Researcher: The target is a bacterial HicB-like antitoxin domain-containing protein: MKFSMGQRQETIYSYTVLFEPAEEGGYVVHVPSLPGCVTQGETFEEARAMAEDVIQLYIETLKDSGDDVPVERENIIVSRVATKIFA

The starting nanobody is: QVQLQESGGGLVQPGGSLRLSCAASGSTISDLTVGWYRQDPGKGRELVALIAYFGLIYYAGSVKGRFTISRDNAKNTVYLEMSSLKPEDTAVYYCNAFRSRRDSDGGLFWGQGTQVTVSS

A model of the two together, with the target as the first chain:
Amino acid sequence: MKFSMGQRQETIYSYTVLFEPAEEGGYVVHVPSLPGCVTQGETFEEARAMAEDVIQLYIETLKDSGDDVPVERENIIVSRVATKIFA
Amino acid sequence: QVQLQESGGGLVQPGGSLRLSCAASGSTISDLTVGWYRQDPGKGRELVALIAYFGLIYYAGSVKGRFTISRDNAKNTVYLEMSSLKPEDTAVYYCNAFRSRRDSDGGLFWGQGTQVTVSS
């Protein structure tokens, strides 16, 4: 997703982030559309801050090396599906 | 500043085994999320296996049960043990590392690649 304002160009990149609770506390951060972009934070607030920071760093590195920046597909759906299994 | 050097590629028969190495310099391997990717000519790089700096491990479905990723902190190296190799595993294998810190060594870094050829 890109946003441009006047003569100055700012590009906004948006990615789905998954926050998985860690056994030792805090959250593991997953970014499905950016392979290898994984980090963690000791609190949810820290994990959210880390998510934005690592995504920005990841994209900056790609742009600096001239690589394509992955675009997240617009049709991603995150959902929970329950099923029953008899014991 | 993080530099990665792959090694261990070569020619092997179907059913054979190889071990790839990704040796890191400029950062401690335990600070890096390291992934192995492979690439056929004219195609993008496919993630094969990954080990996060905090220990999470992922495998692509096509290699699960045949490949094992591991980390040796003493040698500052990540390994990809490949067994039961198939002709479709033929590719250039790259490692990359992501260091999720905003210092002079943060960001995404790629190795140079090592060729794996599985053929009779």
């Amino acid at each position: 997703m890109k946003f441009s304002m006047g003569q100055r160009q700012e590009t906004i990149y948006s990615y789905t982030v998954l926050f998985e609770p860690a056994e030792e506390g805090g959250y593991v951060v997953h970014v499905p559309s950016l392979p290898g972009c994984v980090t963690q934070g000791e609190t949810f607030e820290e994990a959210r801050a880390m998510a934005e920071d690592v995504i920005q760093l990841y994209i900056e590195t790609l742009k600096d090396s001239g690589d394509d920046v992955p675009v997240e597909r617009e049709n991603i759906i995150v959902s929970r599906v329950a099923t029953k299994i008899f014991a | 500043q993080v530099q990665l050097q792959e090694s261990g590629g070569g020619l092997v028969q179907p059913g054979g085994s190889l071990r790839l190495s990704c040796a890191a310099s400029g950062s401690t391997i335990s600070d890096l999320t390291v992934g192995w990717y492979r690439q056929d000519p004219g195609k993008g790089r496919e993630l094969v296996a990954l080990i996060a700096y905090f220990g999470l491990i992922y495998y692509a479905g096509s290699v699960k049960g045949r490949f094992t990723i591991s980390r040796d902190n003493a040698k500052n190296t990540v390994y990809l043990e490949m067994s039961s190799l198939k002709p479709e595993d033929t590719a250039v294998y790259y490692c990359n590392a992501f260091r999720s810190r905003r210092d002079s060594d943060g960001g995404l870094f790629w190795g140079q690649g090592t060729q794996v050829t599985v053929s009779s």

How does it sit on the target?

Modeller: All structures and binding effects here are computed predictions, not measurements. Numbering is sequential along each chain, not by antibody convention. In CDR2, Phe54 rests on target strand residues Val28, Val38, Thr39 and Gln40, and Tyr53 hydrogen-bonds to that threonine. In CDR3, Phe98 meets target Cys37, Val54, Leu57 and Tyr58, Arg102 forms a salt bridge with target Asp53, and Leu108 lies against target Tyr58, Thr61 and Leu62. Framework Tyr37 touches target Pro35.

Researcher: Would the R102F/G106K mutant lose grip on the target?

Modeller: Yes, its predicted grip loosens, and it has no reliable pose. Phenylalanine cannot keep arginine's salt bridge to target Asp53, and lysine adds bulk and charge where glycine grazed target Leu57. Either could be responsible.

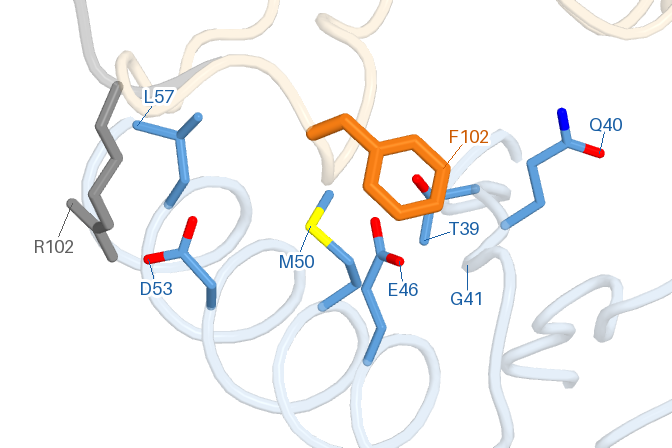
R102F overlaid on the earlier pose near target Met50, Asp53 and Leu57, with the old side chain gray, the new one orange and target residues blue. Dashes in these pictures mark polar contacts in a single prediction; the description keeps to bonds found in a majority of the models.

Researcher: Tell me if Y53F compromises binding.

Modeller: No, predicted binding is intact. Packing against target Thr39 takes the place of a hydrogen bond to it, suggesting the hydroxyl is dispensable. The starting design remains the current lead.

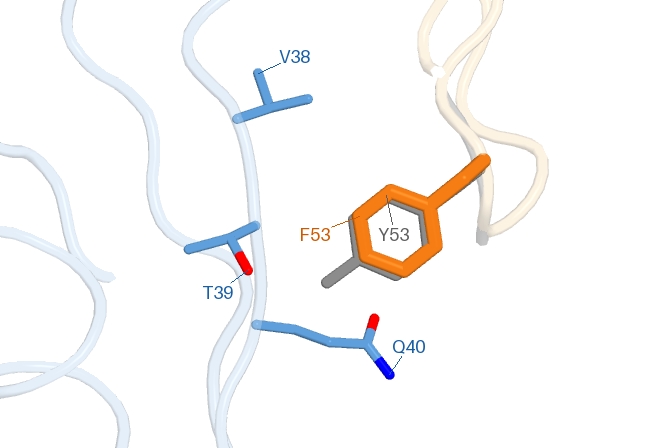
Y53F beside target Val38, Thr39 and Gln40.

Researcher: Does L108M match, exceed or fall short of the current lead?

Modeller: It exceeds it in predicted binding and is carried forward. Methionine keeps leucine's contacts with target Tyr58 and Leu62 but leaves Thr61. The pose shifts, bringing binder Leu50 against target Gly36, so the flexible, unbranched chain may let the nanobody settle better.

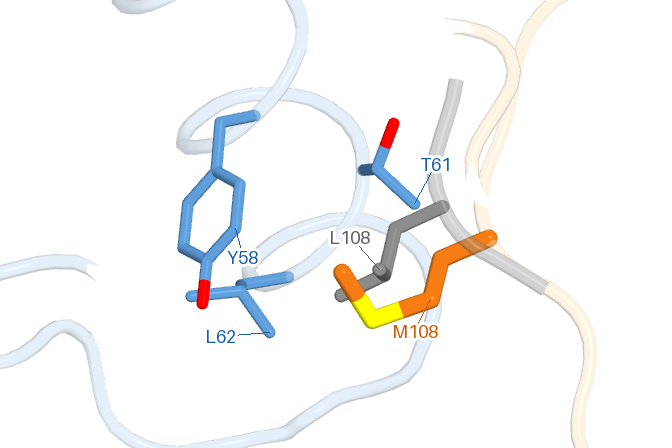
L108M beside target Tyr58, Thr61 and Leu62.

Researcher: Is F98T/G107A worth synthesizing for tighter binding?

Modeller: No, it is expected to bind far worse and cannot be placed with confidence. Small, polar threonine probably cannot cover target Val54, Leu57 and Tyr58 as phenylalanine did, though alanine also adds a methyl where glycine skimmed target Thr61.

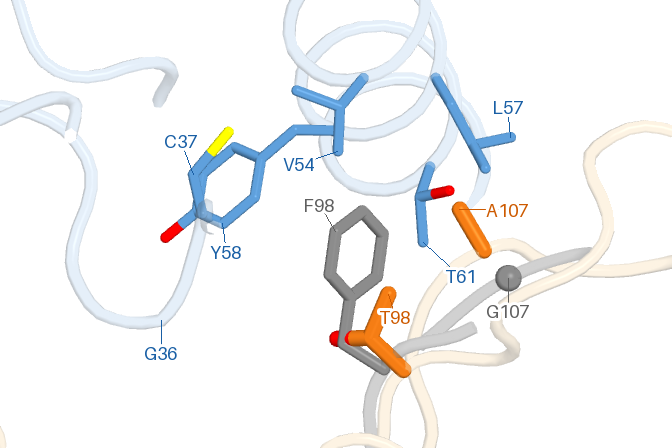
F98T/G107A overlaid on the earlier pose near target Val54, Leu57, Tyr58 and Thr61.

Researcher: Would L56Y loosen the grip?

Modeller: No, the modelled grip tightens, making this the current lead. Leucine lay against target His30, whereas tyrosine contacts target Val28 and His30 and hydrogen-bonds to Glu20 and His30. A ring with a polar tip seems to suit this mixed surface, even though binder Tyr53 loses its bond to target Thr39 and binder Phe98 leaves target Val54.

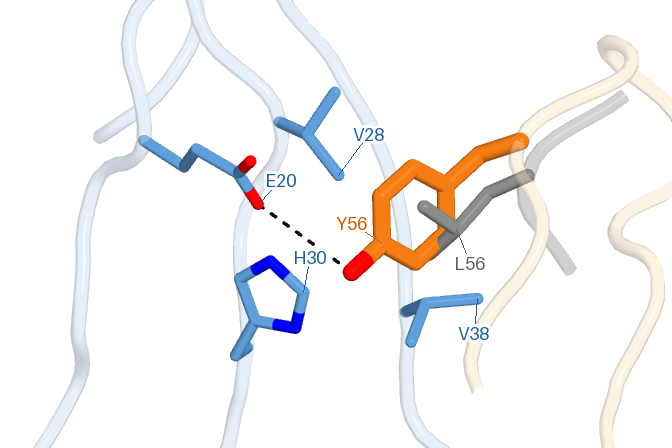
L56Y beside target Glu20, Val28 and His30.

Researcher: Does R101V compromise binding?

Modeller: No, computed binding is about the same, and the current lead stays. Arginine only brushed target Leu57, and valine makes no lasting contact. Binder Tyr56 loses its hydrogen bond to target His30 at little apparent cost.

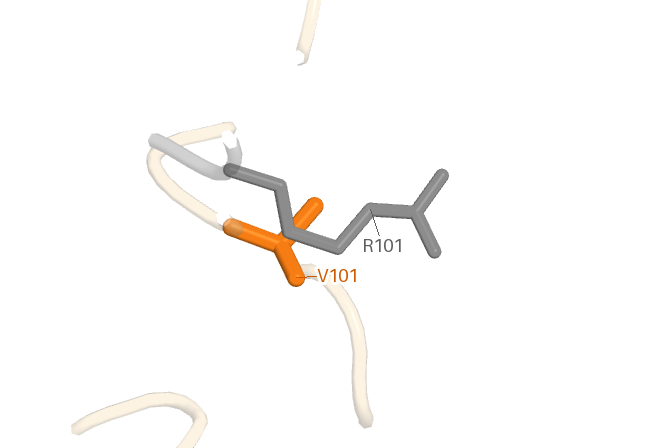
R101V, with no target residue near enough to draw.

Researcher: How does G107W/M108E compare with the current lead?

Modeller: It falls far short in the prediction, with no dependable pose. Glutamate puts a charge where methionine lay against target Tyr58, and tryptophan may crowd the spot where glycine approached target Thr61.

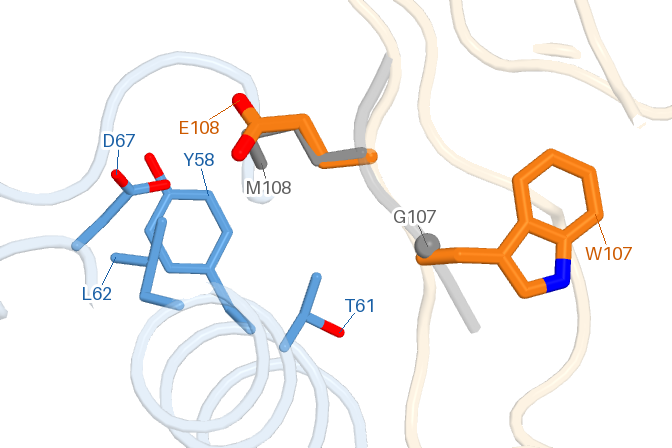
G107W/M108E overlaid on the earlier pose near target Tyr58, Thr61 and Leu62.

Researcher: Is F54Y/R99M worth making?

Modeller: No, predicted binding is far worse, and its placement is uncertain. Binder Phe54 sat on target Val28, Val38, Thr39 and Gln40, where an added hydroxyl may not fit. Binder Arg99 only grazed target Leu57, but its replacement could also matter.

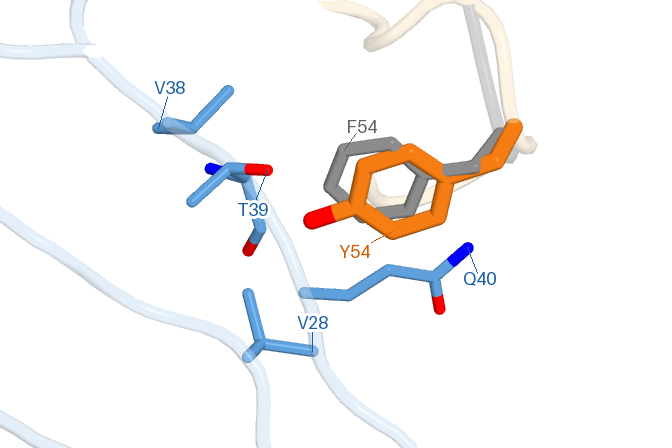
F54Y overlaid on the earlier pose near target Val28, Val38, Thr39 and Gln40.

Researcher: Would L50I/F54Y lose grip?

Modeller: Yes, its predicted grip loosens greatly, again without a reliable pose. The recurring tyrosine is suspect, although isoleucine's branching could also disturb the fit of binder Leu50 against target Gly36.

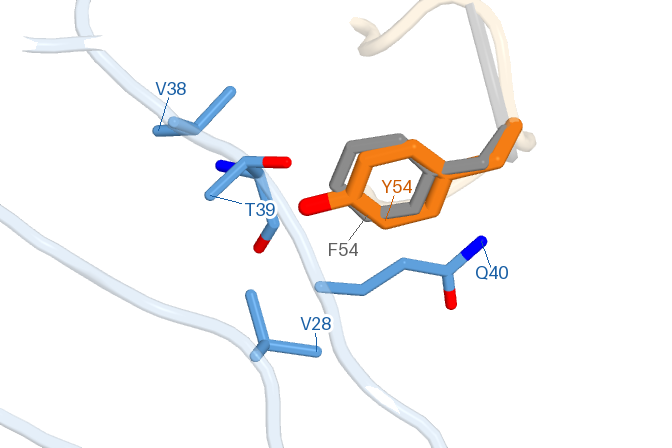
F54Y superimposed on the earlier pose beside target Val28, Val38, Thr39 and Gln40.

Researcher: Tell me if T33E/F98Y compromises binding.

Modeller: Yes, severely in the prediction, and no clear pose emerges. Glutamate brings charge where threonine skimmed target Gly36 and Val38, while tyrosine adds a hydroxyl to the ring against target Leu57 and Tyr58. Burying either polar group could be costly.

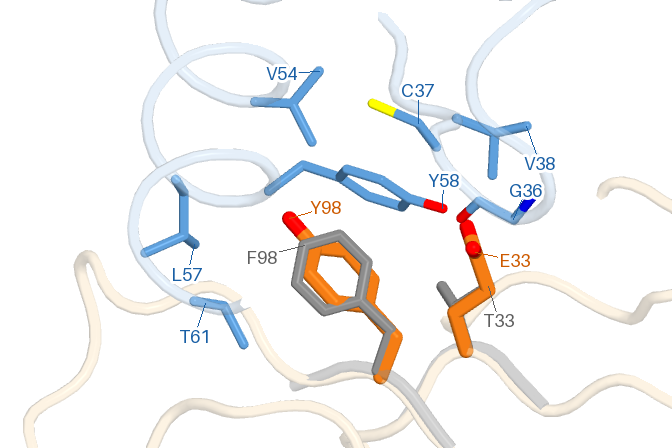
T33E/F98Y overlaid on the earlier pose near target Gly36, Val38, Leu57 and Tyr58.

Researcher: Does Y56E/R102S match, exceed or fall short of the current lead?

Modeller: Its computed binding falls far short, with no trustworthy pose. Glutamate removes the ring on target Val28 and His30 and may repel target Glu20. Serine is probably too short to replace arginine's contact with target Met50, and cannot form its salt bridge to target Asp53.

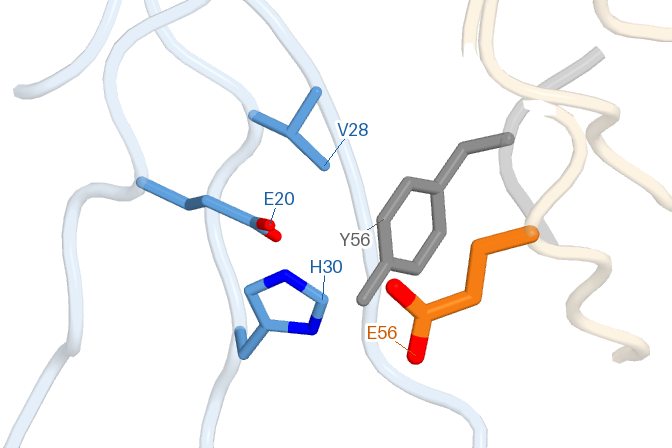
Y56E beside target Glu20, Val28 and His30.

Researcher: Is L50A/Y56L worth synthesizing?

Modeller: No, it is predicted to bind far worse and has no settled pose. Leucine gives up tyrosine's hydrogen bonds to target Glu20 and His30. However, an earlier lead docked with that leucine, which suggests that shortening binder Leu50 against target Gly36 also hurts.

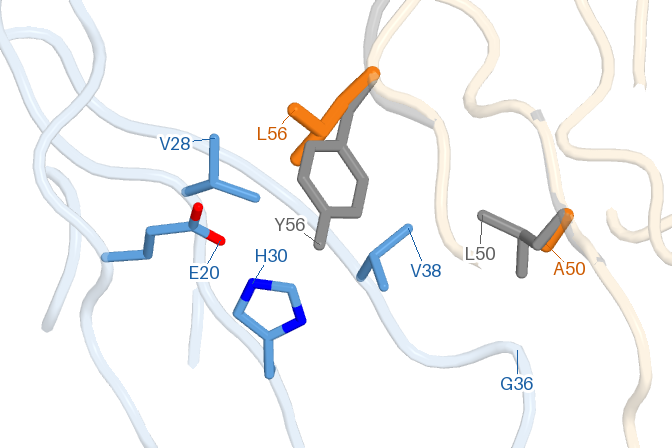
L50A/Y56L overlaid on the earlier pose near target Glu20, His30 and Gly36.

Researcher: Would F98W/G107F loosen the grip?

Modeller: Yes, the modelled grip is far weaker. Tryptophan keeps target Leu57 and Tyr58 and adds Val54, while binder Phe107 hardly reaches target Thr61, like the glycine before it. The contacts don't explain this loss.

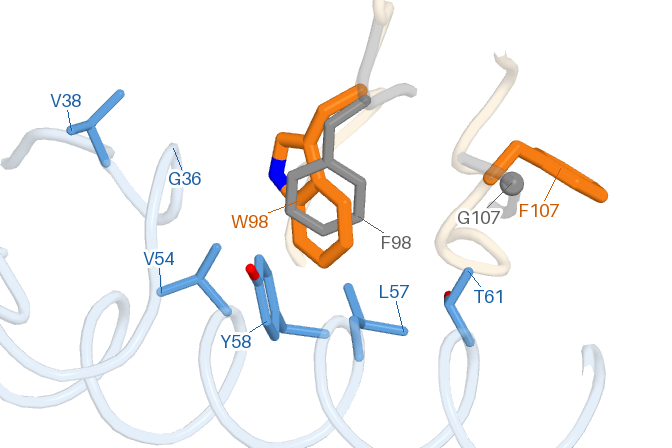
F98W/G107F beside target Val54, Leu57, Tyr58 and Thr61.

Researcher: Does S100Q/G106A compromise binding?

Modeller: No, it strengthens predicted binding, and both replacements join the current lead. Serine and glycine only brushed the target helix. The longer glutamine hydrogen-bonds to the backbone of target Val38 and lies against target Val54, while alanine's methyl meets target Leu57. Either may help by filling a gap.

Elsewhere, binder Tyr53 regains its bond to target Thr39, binder Phe98 returns to target Val54, and binder Arg102 bonds to the backbone of target Asp53. Binder Tyr56 loses its hydrogen bonds, and binder Tyr37 its packing against target Pro35.

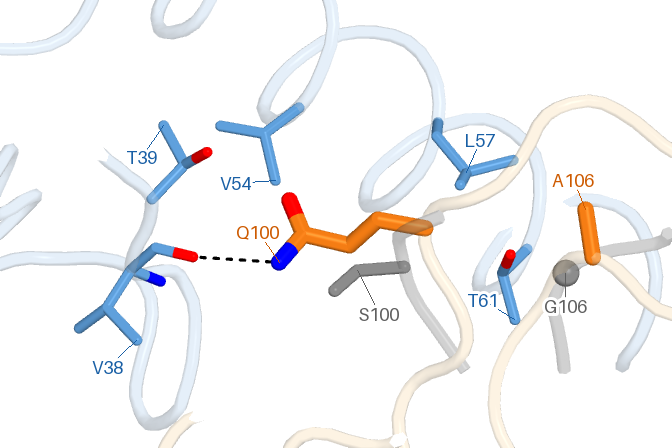
S100Q/G106A beside target Val38, Val54 and Leu57.

Researcher: How does R102N compare with the current lead?

Modeller: It falls short in predicted binding. Arginine formed salt bridges with target Asp53 and Glu60, hydrogen-bonded to target Gln56 and lay along target Leu57. Asparagine holds no steady contact, probably lacking both reach and charge. Binder Phe54 also loses target Val38.

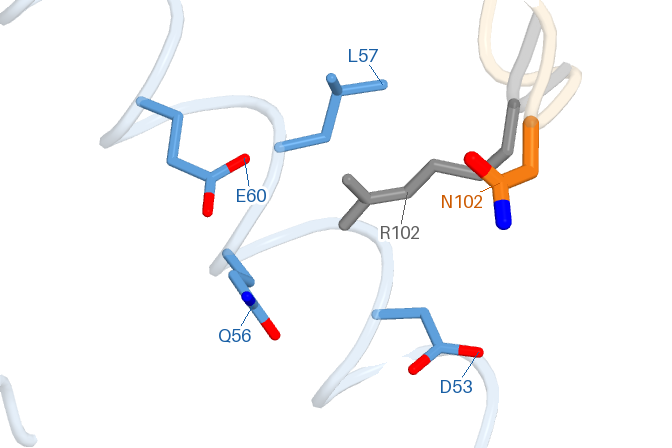
R102N beside target Asp53, Gln56, Leu57 and Glu60.

Researcher: Is F98V worth making for tighter binding?

Modeller: No, it is expected to bind worse. The ring covered target Val54, Leu57 and Tyr58, whereas valine just grazes the first two, so hydrophobicity without size seems insufficient. Binder Gln100 gains hydrogen bonds to target Asp53 and the Met50 backbone, but binder Phe54 and Ala106 lose target Val38 and Leu57, respectively.

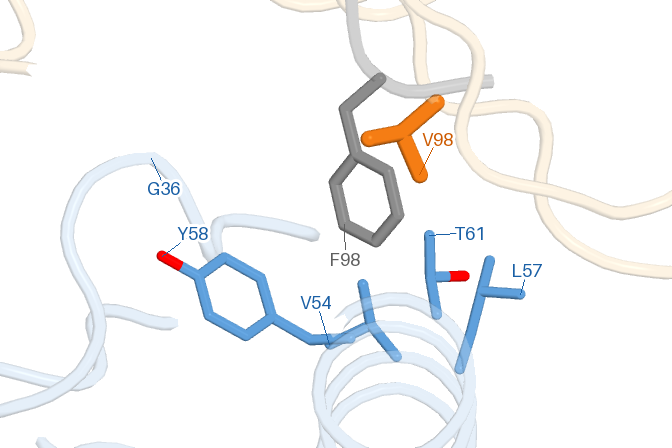
F98V beside target Val54, Leu57 and Tyr58.

Researcher: Would Y56N/F98L lose grip?

Modeller: Yes, its predicted grip loosens sharply, and the pose shifts. Asparagine trades tyrosine's packing on target Val28 and His30 for a bond to the backbone of target Gly25. Leucine touches target Thr39 and Val54, leaving Leu57 and Tyr58. Framework Tyr37 and Leu47 find new contacts, while binder Leu50 loses target Gly36 and binder Tyr53 its hydrogen bond. The rearrangement apparently cannot make up for the missing rings.

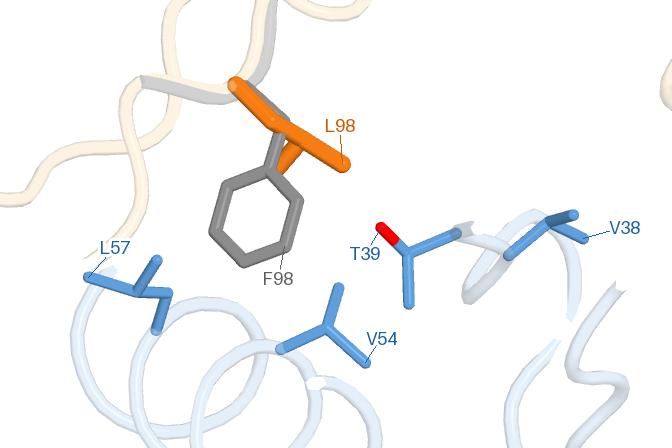
F98L near target Thr39, Val54 and Leu57, with the old binder overlaid on the new pose.

Researcher: Tell me if F54H compromises binding.

Modeller: Yes, computed binding is far worse, with no reliable pose. This single replacement isolates the position: the patch formed by target Val28, Val38, Thr39 and Gln40 seems to prefer phenylalanine's nonpolar ring to a smaller, polar one.

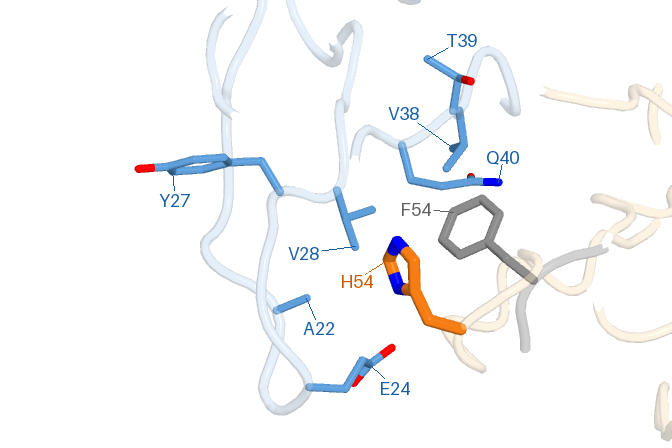
F54H beside target Val28, Val38, Thr39 and Gln40.

Researcher: Does F54N/G107Y match, exceed or fall short of the current lead?

Modeller: It is predicted to fall far short and cannot be placed reliably. Asparagine removes the ring from that same strand patch, and tyrosine adds bulk where glycine skimmed target Leu57 and Thr61. Both may contribute.

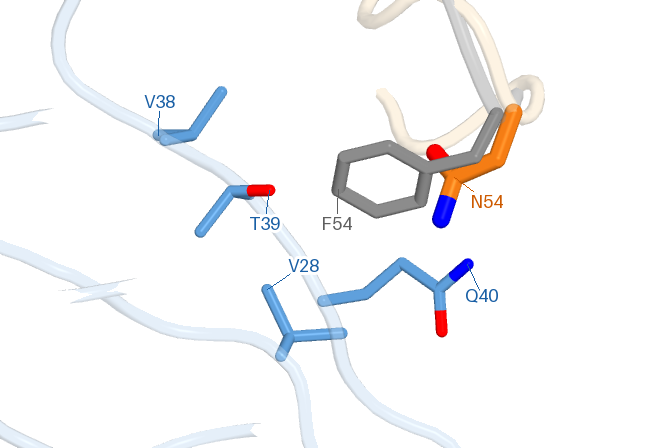
F54N overlaid on the earlier pose near target Val28, Val38, Thr39 and Gln40.

Researcher: Which design is best overall?

Modeller: The L56Y/S100Q/G106A/L108M mutant, which has a confidently modelled interface and far better predicted binding than the start: QVQLQESGGGLVQPGGSLRLSCAASGSTISDLTVGWYRQDPGKGRELVALIAYFGYIYYAGSVKGRFTISRDNAKNTVYLEMSSLKPEDTAVYYCNAFRQRRDSDAGMFWGQGTQVTVSS

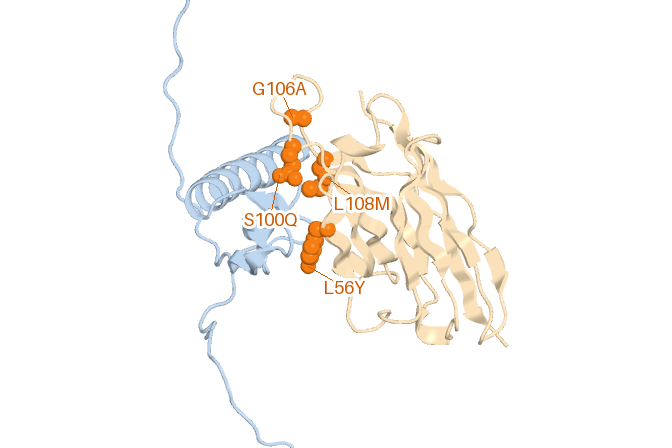
The final complex, with the target pale blue, the binder pale orange and the side chains that differ from the start as orange spheres.

Researcher: What does this target want from a binder?

Modeller: The predictions favor two phenylalanine anchors, binder Phe54 on the target's strands and binder Phe98 on its helix, along with long, positive Arg102 reaching target Asp53 and Glu60. Around these, they favor binder Tyr56 over target Val28 and His30, flexible Met108 against target Tyr58, and Leu50 beside target Gly36. As a pair, binder Gln100 and Ala106 turn glancing contacts into a backbone hydrogen bond and closer packing. Binder position 53 tolerates phenylalanine, and 101 tolerates valine.

The predictions argue against a polar side chain at binder position 54, a small one at 98, or a short, neutral one at 102. Bulk at 107, a larger ring at 98 and negative charge at 33, 56 or 108 also look unfavorable, although each appears only alongside another replacement.